# An antibody interface on the helices of a UBA domain-containing protein

A helical glutamate, flanked by hydrophobic side chains, marks the site considered here. It belongs to the nascent polypeptide-associated complex subunit alpha-like UBA domain-containing protein of Trebouxiophyceae, and the binder is an antibody Fv. All structures and binding effects below are computed from modelled interfaces, not measured.

Target sequence: MSDETGANPEEKKDREKKEEDKALDTLTDVVEEKELDANKVKKAMTEMAAAQQKNREAQRLREKELAAVKVNPADIDIFASEFELDKKTAERRLREHKGDLRQALEACL

Starting design: VH: EVKLVESGEGLVKPGGSLKLSCAASGFTISKHWMSWVRQTPEKRLDWVAYILKSDSFTYYADTVKGRFTISRDNARNTLYLQMSSLKSEDTAMYYCTRGVLLEYQLVIDVWGTGTTVTVSS VL: DIVMTQSQKFMSTSVGDRVSVTCKASQNVNNRLAWYQQKSGQSPKVVIYSASSRYSGVPDRFTGSGSGTDFTLTISNVQSEDLAEYFCHQSSGFVTTFGGGTKLEIK

In silico complex, binder last:
Amino acid sequence: MSDETGANPEEKKDREKKEEDKALDTLTDVVEEKELDANKVKKAMTEMAAAQQKNREAQRLREKELAAVKVNPADIDIFASEFELDKKTAERRLREHKGDLRQALEACL
Amino acid sequence: EVKLVESGEGLVKPGGSLKLSCAASGFTISKHWMSWVRQTPEKRLDWVAYILKSDSFTYYADTVKGRFTISRDNARNTLYLQMSSLKSEDTAMYYCTRGVLLEYQLVIDVWGTGTTVTVSS
Amino acid sequence: DIVMTQSQKFMSTSVGDRVSVTCKASQNVNNRLAWYQQKSGQSPKVVIYSASSRYSGVPDRFTGSGSGTDFTLTISNVQSEDLAEYFCHQSSGFVTTFGGGTKLEIK
């Protein structure tokens, strides 16, 4: 089944950033023309706040996922030694790789 | 002074075997990522194998996996490359190399003098 | 594997000039890019790491720039001792790869 919404997420994010930058430039032009449109400004601020809230929620979910990953303490010591990291940083790296030491080593080499 | 000196050069026939050694001085090899890098007659540099500070972690280029084994003897401060099932495309100058972490990245900061392996009929 | 392309195999320059050696990665390697100098009959030596950091003892006429996929080693005020082959090298994972090399010749 082909996914016709299948634009590359990276490309979609880049396009959305361009549109946000262009919208900001347009808002600046309106202010430079000395025209006040309180409804447009309010809508833009609301949309920015909603986007920031979504980002905070996504980060909170990721932190919960990472915290749930089981990590072998001996593997933390090995990873910390290999990359000259403190144990807290090494533990987080391992959690980012599902607690799989070999996968973490391969990704960080 | 930090130094890496390879030995074990040879002329071997396809299918043959050869073991390279690399004597390290001025530092302790168990405290570094060590590797072999080879330079072909056309001057291309190809990574061959890594061994991490932990003895259990070795990594190989796909072109040599299953045929070459990297190892070290920490008591002798010596790195090895056991090569078997040699092919003509394995002909190269083999460098023993030391990796260090600089700004959290692997950098090859010491290269040995190189030892030549020639595989031909 | 990540292919590193140095499109110029040979470059000629004169003492005192500025020359730029380019390197293109087939995928994003972030700043995990190093430059190695190899003079005739010698082993390679690192000159730049992390795309733009000079290794200890390297003259400040050597500068590295770029990130992601496009990288440049620039040598300003070229000296005769800069006659060498220059290789870029990515280490953005355990499979690391070198560029094909650019041989710098002094006229």

Binder residues carry H: or L: for the heavy or light chain and are numbered sequentially, not by an antibody scheme. Target residues have no prefix. Each variant is made from the running best, initially the starting design.

## Glu82 and the neighbouring hydrophobic face

Grafting H:Trp33Asp, H:Lys53Asp and H:Thr58Ser onto the starting design greatly loosens its predicted grip. H:Trp33 of CDR-H1 originally hydrogen-bonds to Glu82 and covers Phe83 and Leu109, while H:Lys53 of CDR-H2 binds the Ser81 and Glu82 backbone and forms a salt bridge with Glu84. H:Thr58 has no regular partner. The variant cannot be placed reliably, plausibly because its new carboxylates face an acidic patch.

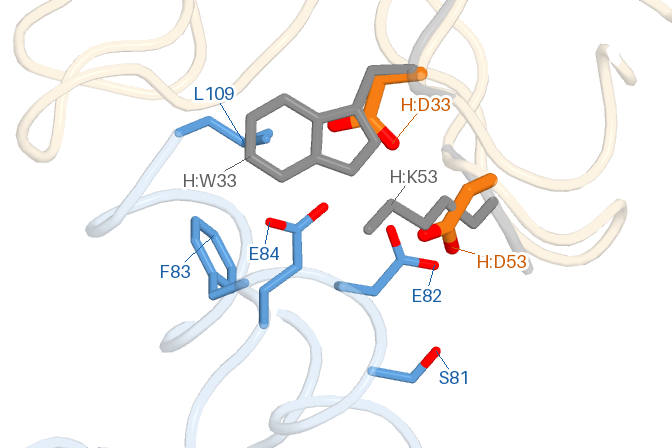
H:Lys53Asp and H:Trp33Asp are laid onto the earlier pose near Glu82, Phe83 and Glu84, with old side chains gray, new ones orange and target residues blue. Each close-up shows one of several predicted models, with close polar atoms joined by dashes; the text goes by what most predictions agree on, which may be fewer bonds.

H:Leu52Arg, H:Ser56Tyr and H:Tyr59Trp, all in CDR-H2, are expected to leave the binder holding far less tightly. Beforehand, H:Leu52 lies against Glu82, Leu105 and Leu109, H:Ser56 grazes Arg102, and H:Tyr59 rests on Glu106 and Leu109. No dependable pose emerges. Forcing a charge between leucines is a possible cause, though no swap is isolated.

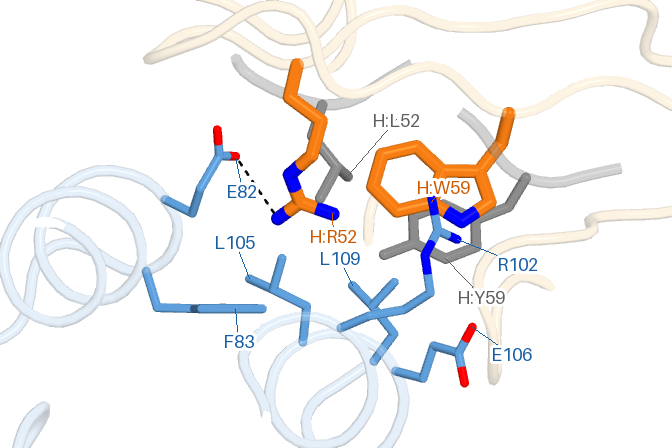
H:Leu52Arg and H:Tyr59Trp are shown with Glu82, Leu105, Glu106 and Leu109.

With H:Phe57Met, L:Arg32Met and L:Ser92Gly, modelled target engagement is reduced. The swaps remove a ring that covers Leu101, Arg102 and Leu105, a CDR-L1 side chain that hydrogen-bonds to the Leu109 backbone, and a serine that skims Leu109. The new arrangement is uncertain, but methionine offers neither a flat ring nor a hydrogen-bond donor.

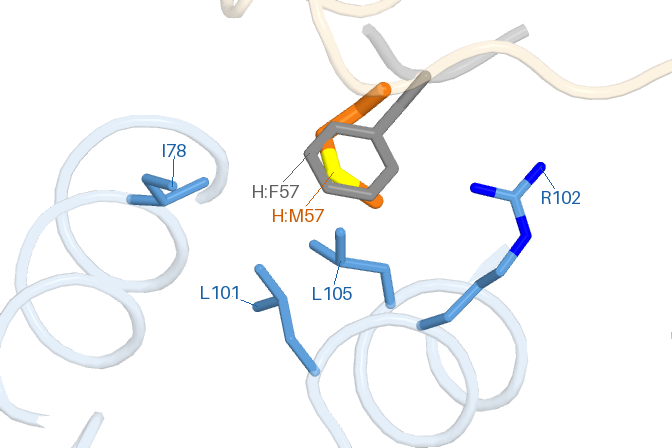
H:Phe57Met is shown with Leu101, Arg102 and Leu105.

Introducing H:Leu52Ile, H:Lys53Arg and H:Leu101Phe sharply weakens the predicted grip. The first two alter residues that meet Glu82, and the third enlarges a CDR-H3 residue lying on Phe83. Charge and hydrophobicity are preserved, yet the complex has no convincing geometry, which suggests that shape matters here too.

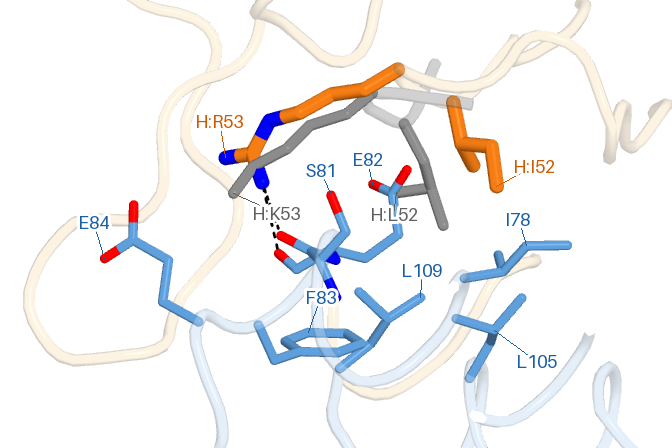
H:Lys53Arg and H:Leu52Ile appear beside Glu82, Glu84 and Leu105.

## The flanks at Arg102 and Phe83

H:Ser56Arg and H:Leu106Pro are predicted to make the binder hold more tightly, and both are carried forward. Where serine only brushed Arg102, H:Arg56 hydrogen-bonds to it through its own backbone. Neither residue at H:106 makes a lasting contact, so any benefit from proline may lie in stiffening CDR-H3.

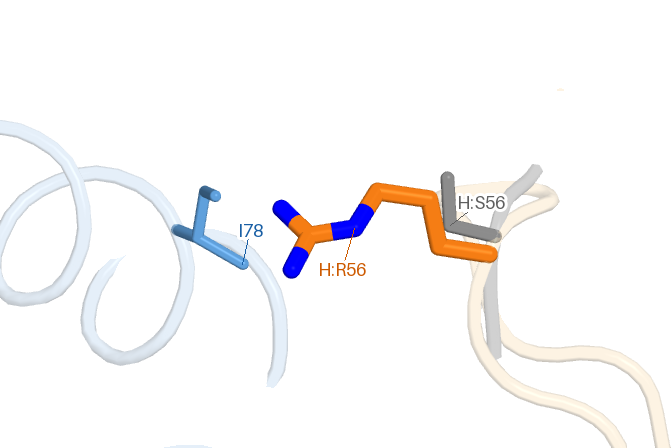
H:Ser56Arg is shown near Ile78.

After H:Leu101Phe and L:Ser91Arg, computed engagement is comparable to the running best, which is retained. The ring adds Glu82 to the leucine's contacts with Phe83 and Glu84, while L:91 stays at the fringe of Leu109. The backbone hydrogen bond between L:Gly93 and Leu109 disappears, perhaps offsetting the extra packing.

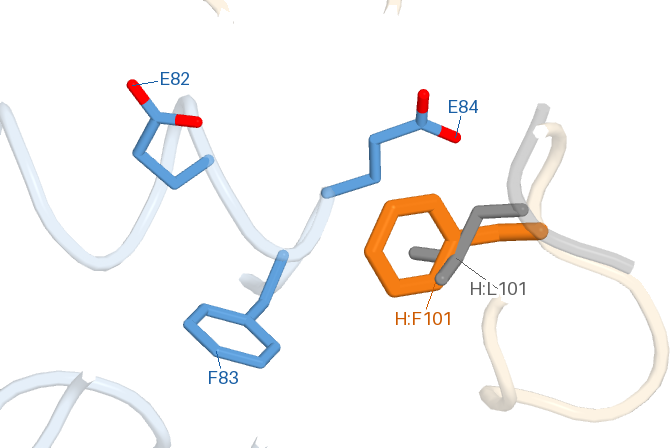
H:Leu101Phe is shown with Glu82, Phe83 and Glu84.

## CDR-H2 along the helices

Grafting H:Lys53Tyr, H:Phe57Ala and H:Tyr59Ser onto the running best greatly loosens its modelled grip. No trustworthy pose remains. The swaps remove the charge that pairs with Glu84 and strip the aromatic cover from the stretch between Leu101 and Leu109, and either loss could be responsible.

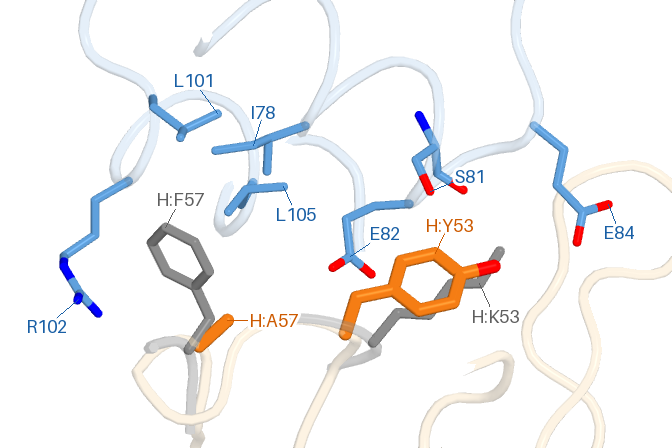
H:Lys53Tyr and H:Phe57Ala are laid onto the earlier pose near Glu82, Glu84, Arg102 and Leu105.

H:Leu52Gly, H:Phe57Trp and H:Leu101Phe are expected to leave binding much weaker. The new contacts are unresolved, but glycine gives up the side chain lying on Glu82 and Leu105, and tryptophan may crowd the helix around Arg102. Since H:Phe101 has already been tolerated, the CDR-H2 swaps are the likelier causes.

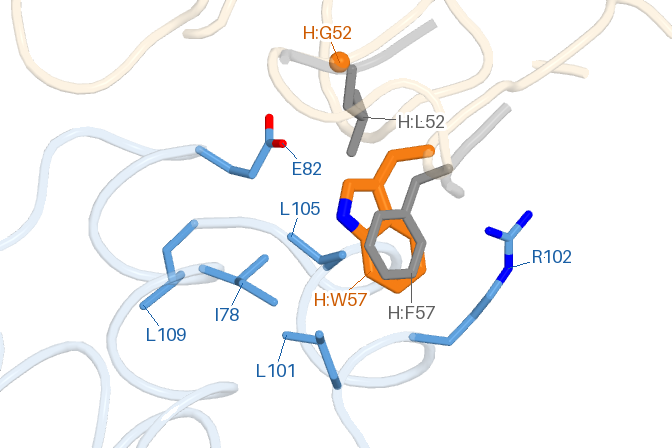
H:Phe57Trp and H:Leu52Gly appear with Glu82, Leu101, Arg102 and Leu105.

With H:Ser54Gly, H:Tyr59Val and H:Leu101Phe, predicted engagement falls far below the running best. The binder again finds no settled position. H:Ser54 bonds to Glu82 through its backbone, which glycine retains but may make too flexible, and valine probably lacks the tyrosine's reach to Glu106 and Leu109.

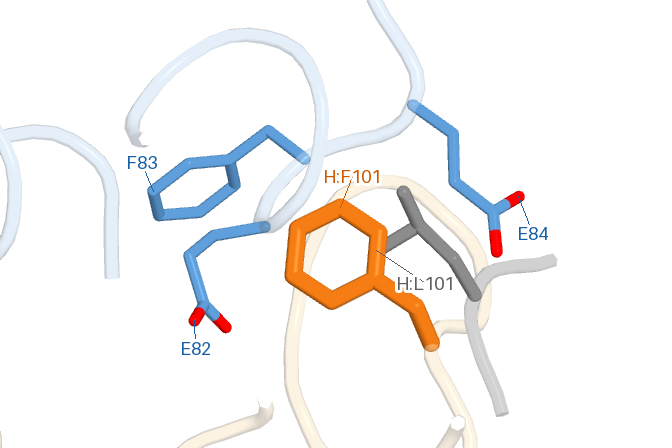
H:Leu101Phe appears beside Glu82, Phe83 and Glu84.

Adding H:Tyr59Trp, H:Gly99Val and H:Tyr104Phe improves the predicted grip, giving a new running best. The larger ring at H:59 leaves Leu109, spreads across Arg102, Leu105 and Glu106, and hydrogen-bonds to Glu106. In CDR-H3, H:Phe104 keeps the tyrosine's contact with Leu85, and H:99 still has no partner.

Elsewhere, the backbone bond to Arg102 passes from H:Arg56 to H:Thr58, H:Pro106 reaches Leu109, and L:Phe94 reaches Leu105. H:Trp33 loses a bond to the Glu82 backbone, and H:Leu101 leaves Glu84. The gain cannot be assigned to one swap.

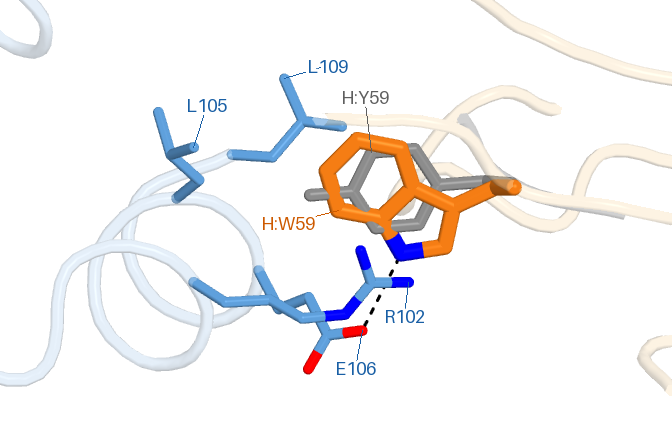
H:Tyr59Trp is shown with Arg102, Leu105, Glu106 and Leu109.

H:Lys31Asn, H:Trp59Tyr and L:Val95Ser are predicted to leave the binder holding about as tightly, and are not kept. Tyrosine retains only the packing against Glu106, and the other positions make no stable contact before or after. H:Thr58 releases Arg102 and H:Leu52 leaves Leu105. In possible compensation, H:Lys53 settles against Ser81 and H:Trp33 trades its packing against Glu82 for a bond to that residue's backbone.

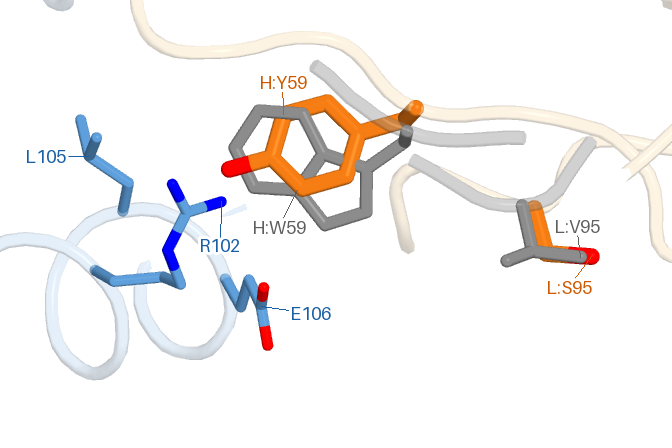
H:Trp59Tyr and L:Val95Ser are shown with Arg102, Leu105 and Glu106.

## CDR-H3 beside Phe83 and Leu85

The reversions H:Trp59Tyr, H:Phe104Tyr and H:Pro106Leu reduce computed engagement. H:Tyr59 again meets only Glu106, and H:Thr58 loses its bond to Arg102. H:Tyr104 leaves Leu85 for a glancing approach to Cys108 and Leu109, while H:Leu106 touches Leu109 as proline did. Because the preceding variant tolerates H:Tyr59, suspicion falls on the CDR-H3 pair.

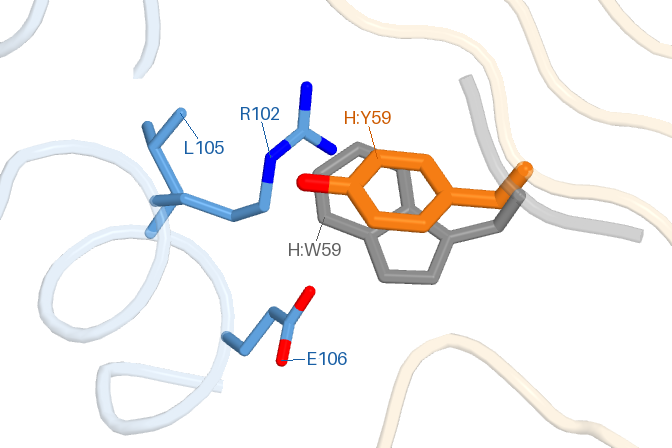
H:Trp59Tyr appears beside Arg102, Leu105 and Glu106.

Grafting H:Phe104Met and L:Asn30Gly onto the running best leaves its predicted grip essentially unchanged, so neither is adopted. Methionine lies against Phe83 instead of Leu85, exchanging one hydrophobic partner for another, and L:30 remains unengaged. H:Arg56 gains a salt bridge with Asp75, while H:Trp33 loses its packing against Glu82.

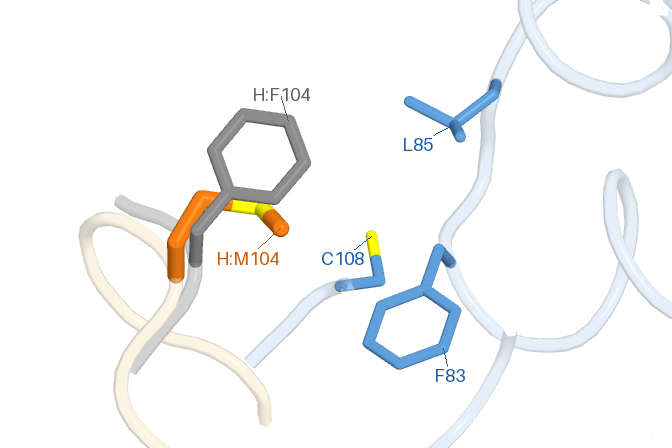
H:Phe104Met is shown with Phe83, Leu85 and Cys108.

H:Trp59Tyr, H:Phe104Met and L:Ser91Val are expected to tighten binding, and this variant becomes the running best. The flexible methionine now spans both Phe83 and Leu85. H:Tyr59 gives up Arg102 and Leu105 but keeps both packing and a hydrogen bond at Glu106, and L:Val91 edges up to Leu109, where serine had no steady contact.

H:Trp33 exchanges packing against Glu82 for a bond to its backbone, H:Lys53 meets Ser81, and H:Leu101 regains Glu84, while H:Leu52 leaves Leu105 and H:Thr58 releases Arg102. Both heavy-chain swaps have appeared in neutral variants, so the benefit may come from the valine or from the combination.

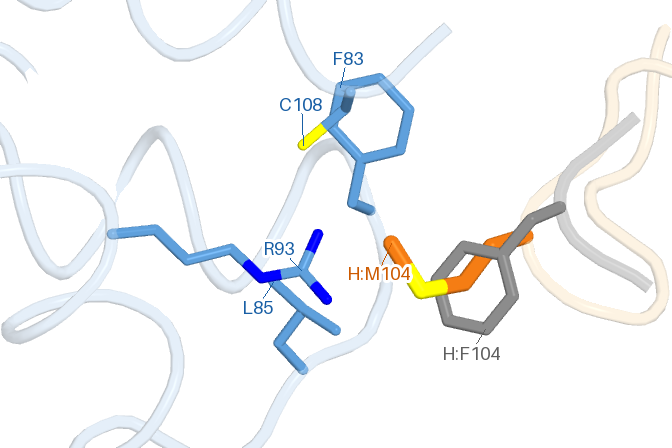
H:Phe104Met is shown with Phe83, Leu85, Arg93 and Cys108.

## The loops around the rim

With H:Gln105Asn and L:Val29Ile, modelled engagement is comparable, and the running best stands. These conservative swaps in CDR-H3 and CDR-L1 have no persistent target contact before or after. H:Leu101 slips off Glu84 at no evident cost.

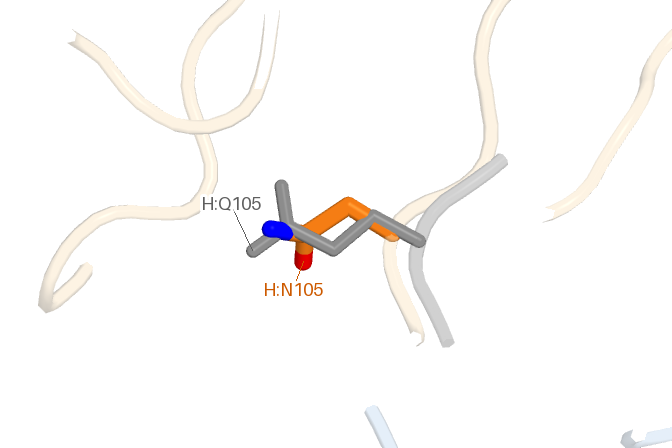
H:Gln105Asn is shown, with no target residue close enough to draw.

Introducing H:His32Tyr, L:Val29Ile and L:Asn30Gly leaves the predicted grip much the same, and the swaps are set aside. None of these CDR-H1 and CDR-L1 residues, old or new, engages the target. H:Met104 picks up Cys108 as H:Leu101 loses Glu84.

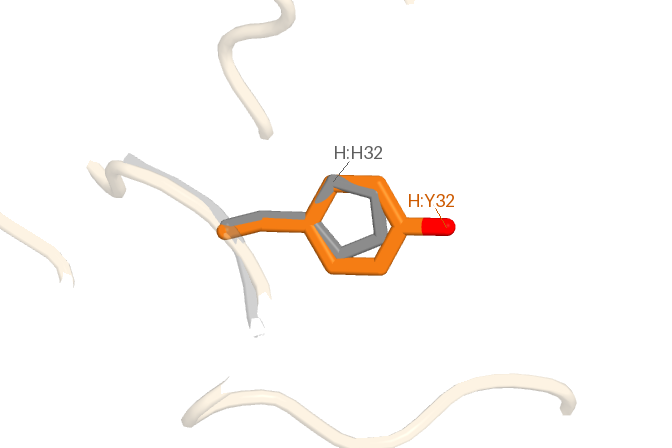
H:His32Tyr is shown, with no target residue within drawing range.

H:Asp109Asn and L:Ser92Lys are expected to leave binding about as tight, and are not retained. H:109 stays out of contact, and lysine at L:92 in CDR-L3 merely skims Leu109, as serine did, apparently finding no firm partner for its charge. H:Met104 again gains Cys108 while H:Leu101 leaves Glu84.

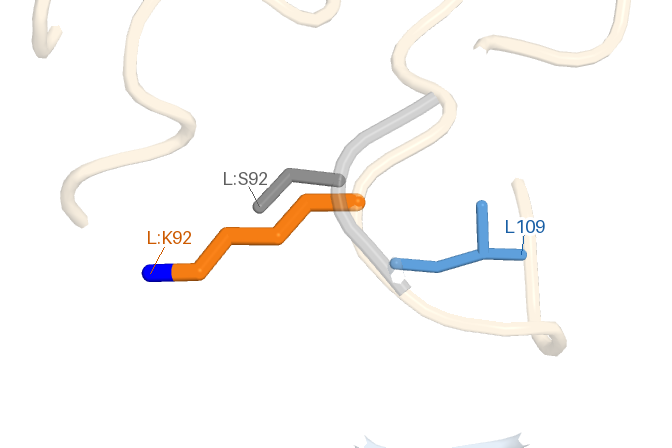
L:Ser92Lys is shown near Leu109.

After H:Ile29Val, H:Ile108Met and L:Ser92Lys, computed engagement is similar, and the running best is unchanged. Neither heavy-chain position engages the target, and L:92 remains marginal to Leu109. The same shifts at Cys108 and Glu84 recur, and H:Tyr59 loses its hydrogen bond to Glu106, suggesting that this bond alone is not decisive.

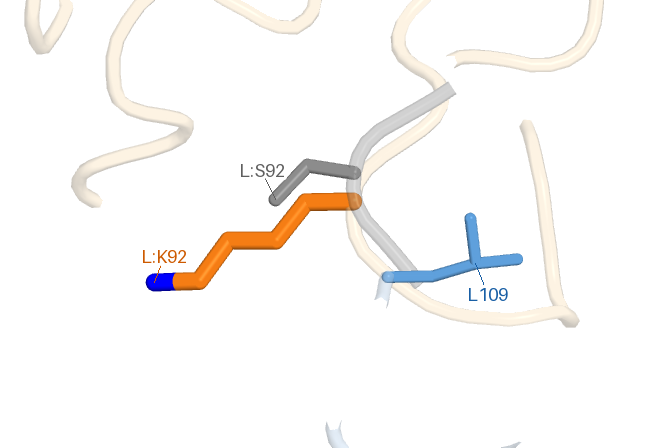
L:Ser92Lys appears beside Leu109.

## The interface as a whole

The best design overall carries H:Ser56Arg, H:Gly99Val, H:Tyr104Met, H:Leu106Pro and L:Ser91Val. It is predicted to bind far better than the starting design, although confidence in its modelled interface is only moderate.

Final design: VH: EVKLVESGEGLVKPGGSLKLSCAASGFTISKHWMSWVRQTPEKRLDWVAYILKSDRFTYYADTVKGRFTISRDNARNTLYLQMSSLKSEDTAMYYCTRVVLLEMQPVIDVWGTGTTVTVSS VL: DIVMTQSQKFMSTSVGDRVSVTCKASQNVNNRLAWYQQKSGQSPKVVIYSASSRYSGVPDRFTGSGSGTDFTLTISNVQSEDLAEYFCHQVSGFVTTFGGGTKLEIK

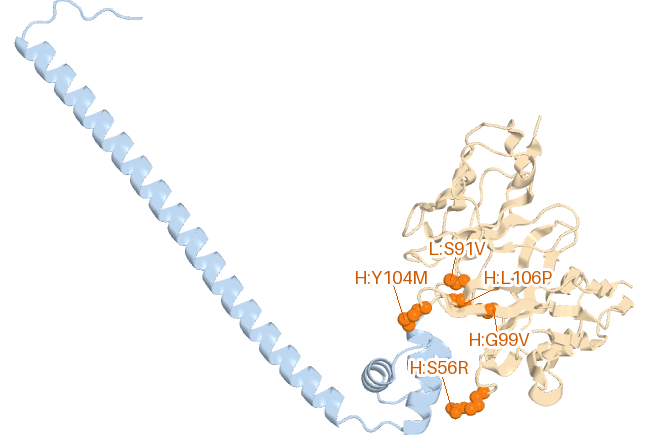
The final complex shows the target in pale blue and the binder in pale orange, with side chains that differ from the start as orange spheres.

The predictions favor keeping hydrogen-bond donors and a positive charge at Glu82 and Glu84, supplied by H:Trp33, H:Lys53 and the H:Ser54 backbone, with leucine alongside at H:52. Along the helix bearing Leu105 they favor aromatic cover: phenylalanine at H:57, and tyrosine or tryptophan at H:59. L:Arg32 holds the target's C-terminal end together with L:Gly93 and L:Phe94, though the latter two were never varied.

Around this core, the favored combination has methionine at H:104 across Phe83 and Leu85, proline at H:106 and valine at L:91 near Leu109, and a hydrophobic residue at H:101. Because swaps always came in groups, each preference is an inference. On the same footing, the predictions argue against acids facing Glu82 and Glu84, a charge or a cavity at H:52, small side chains at H:57 and H:59, and assuming that conservative swaps beside Glu82 are harmless.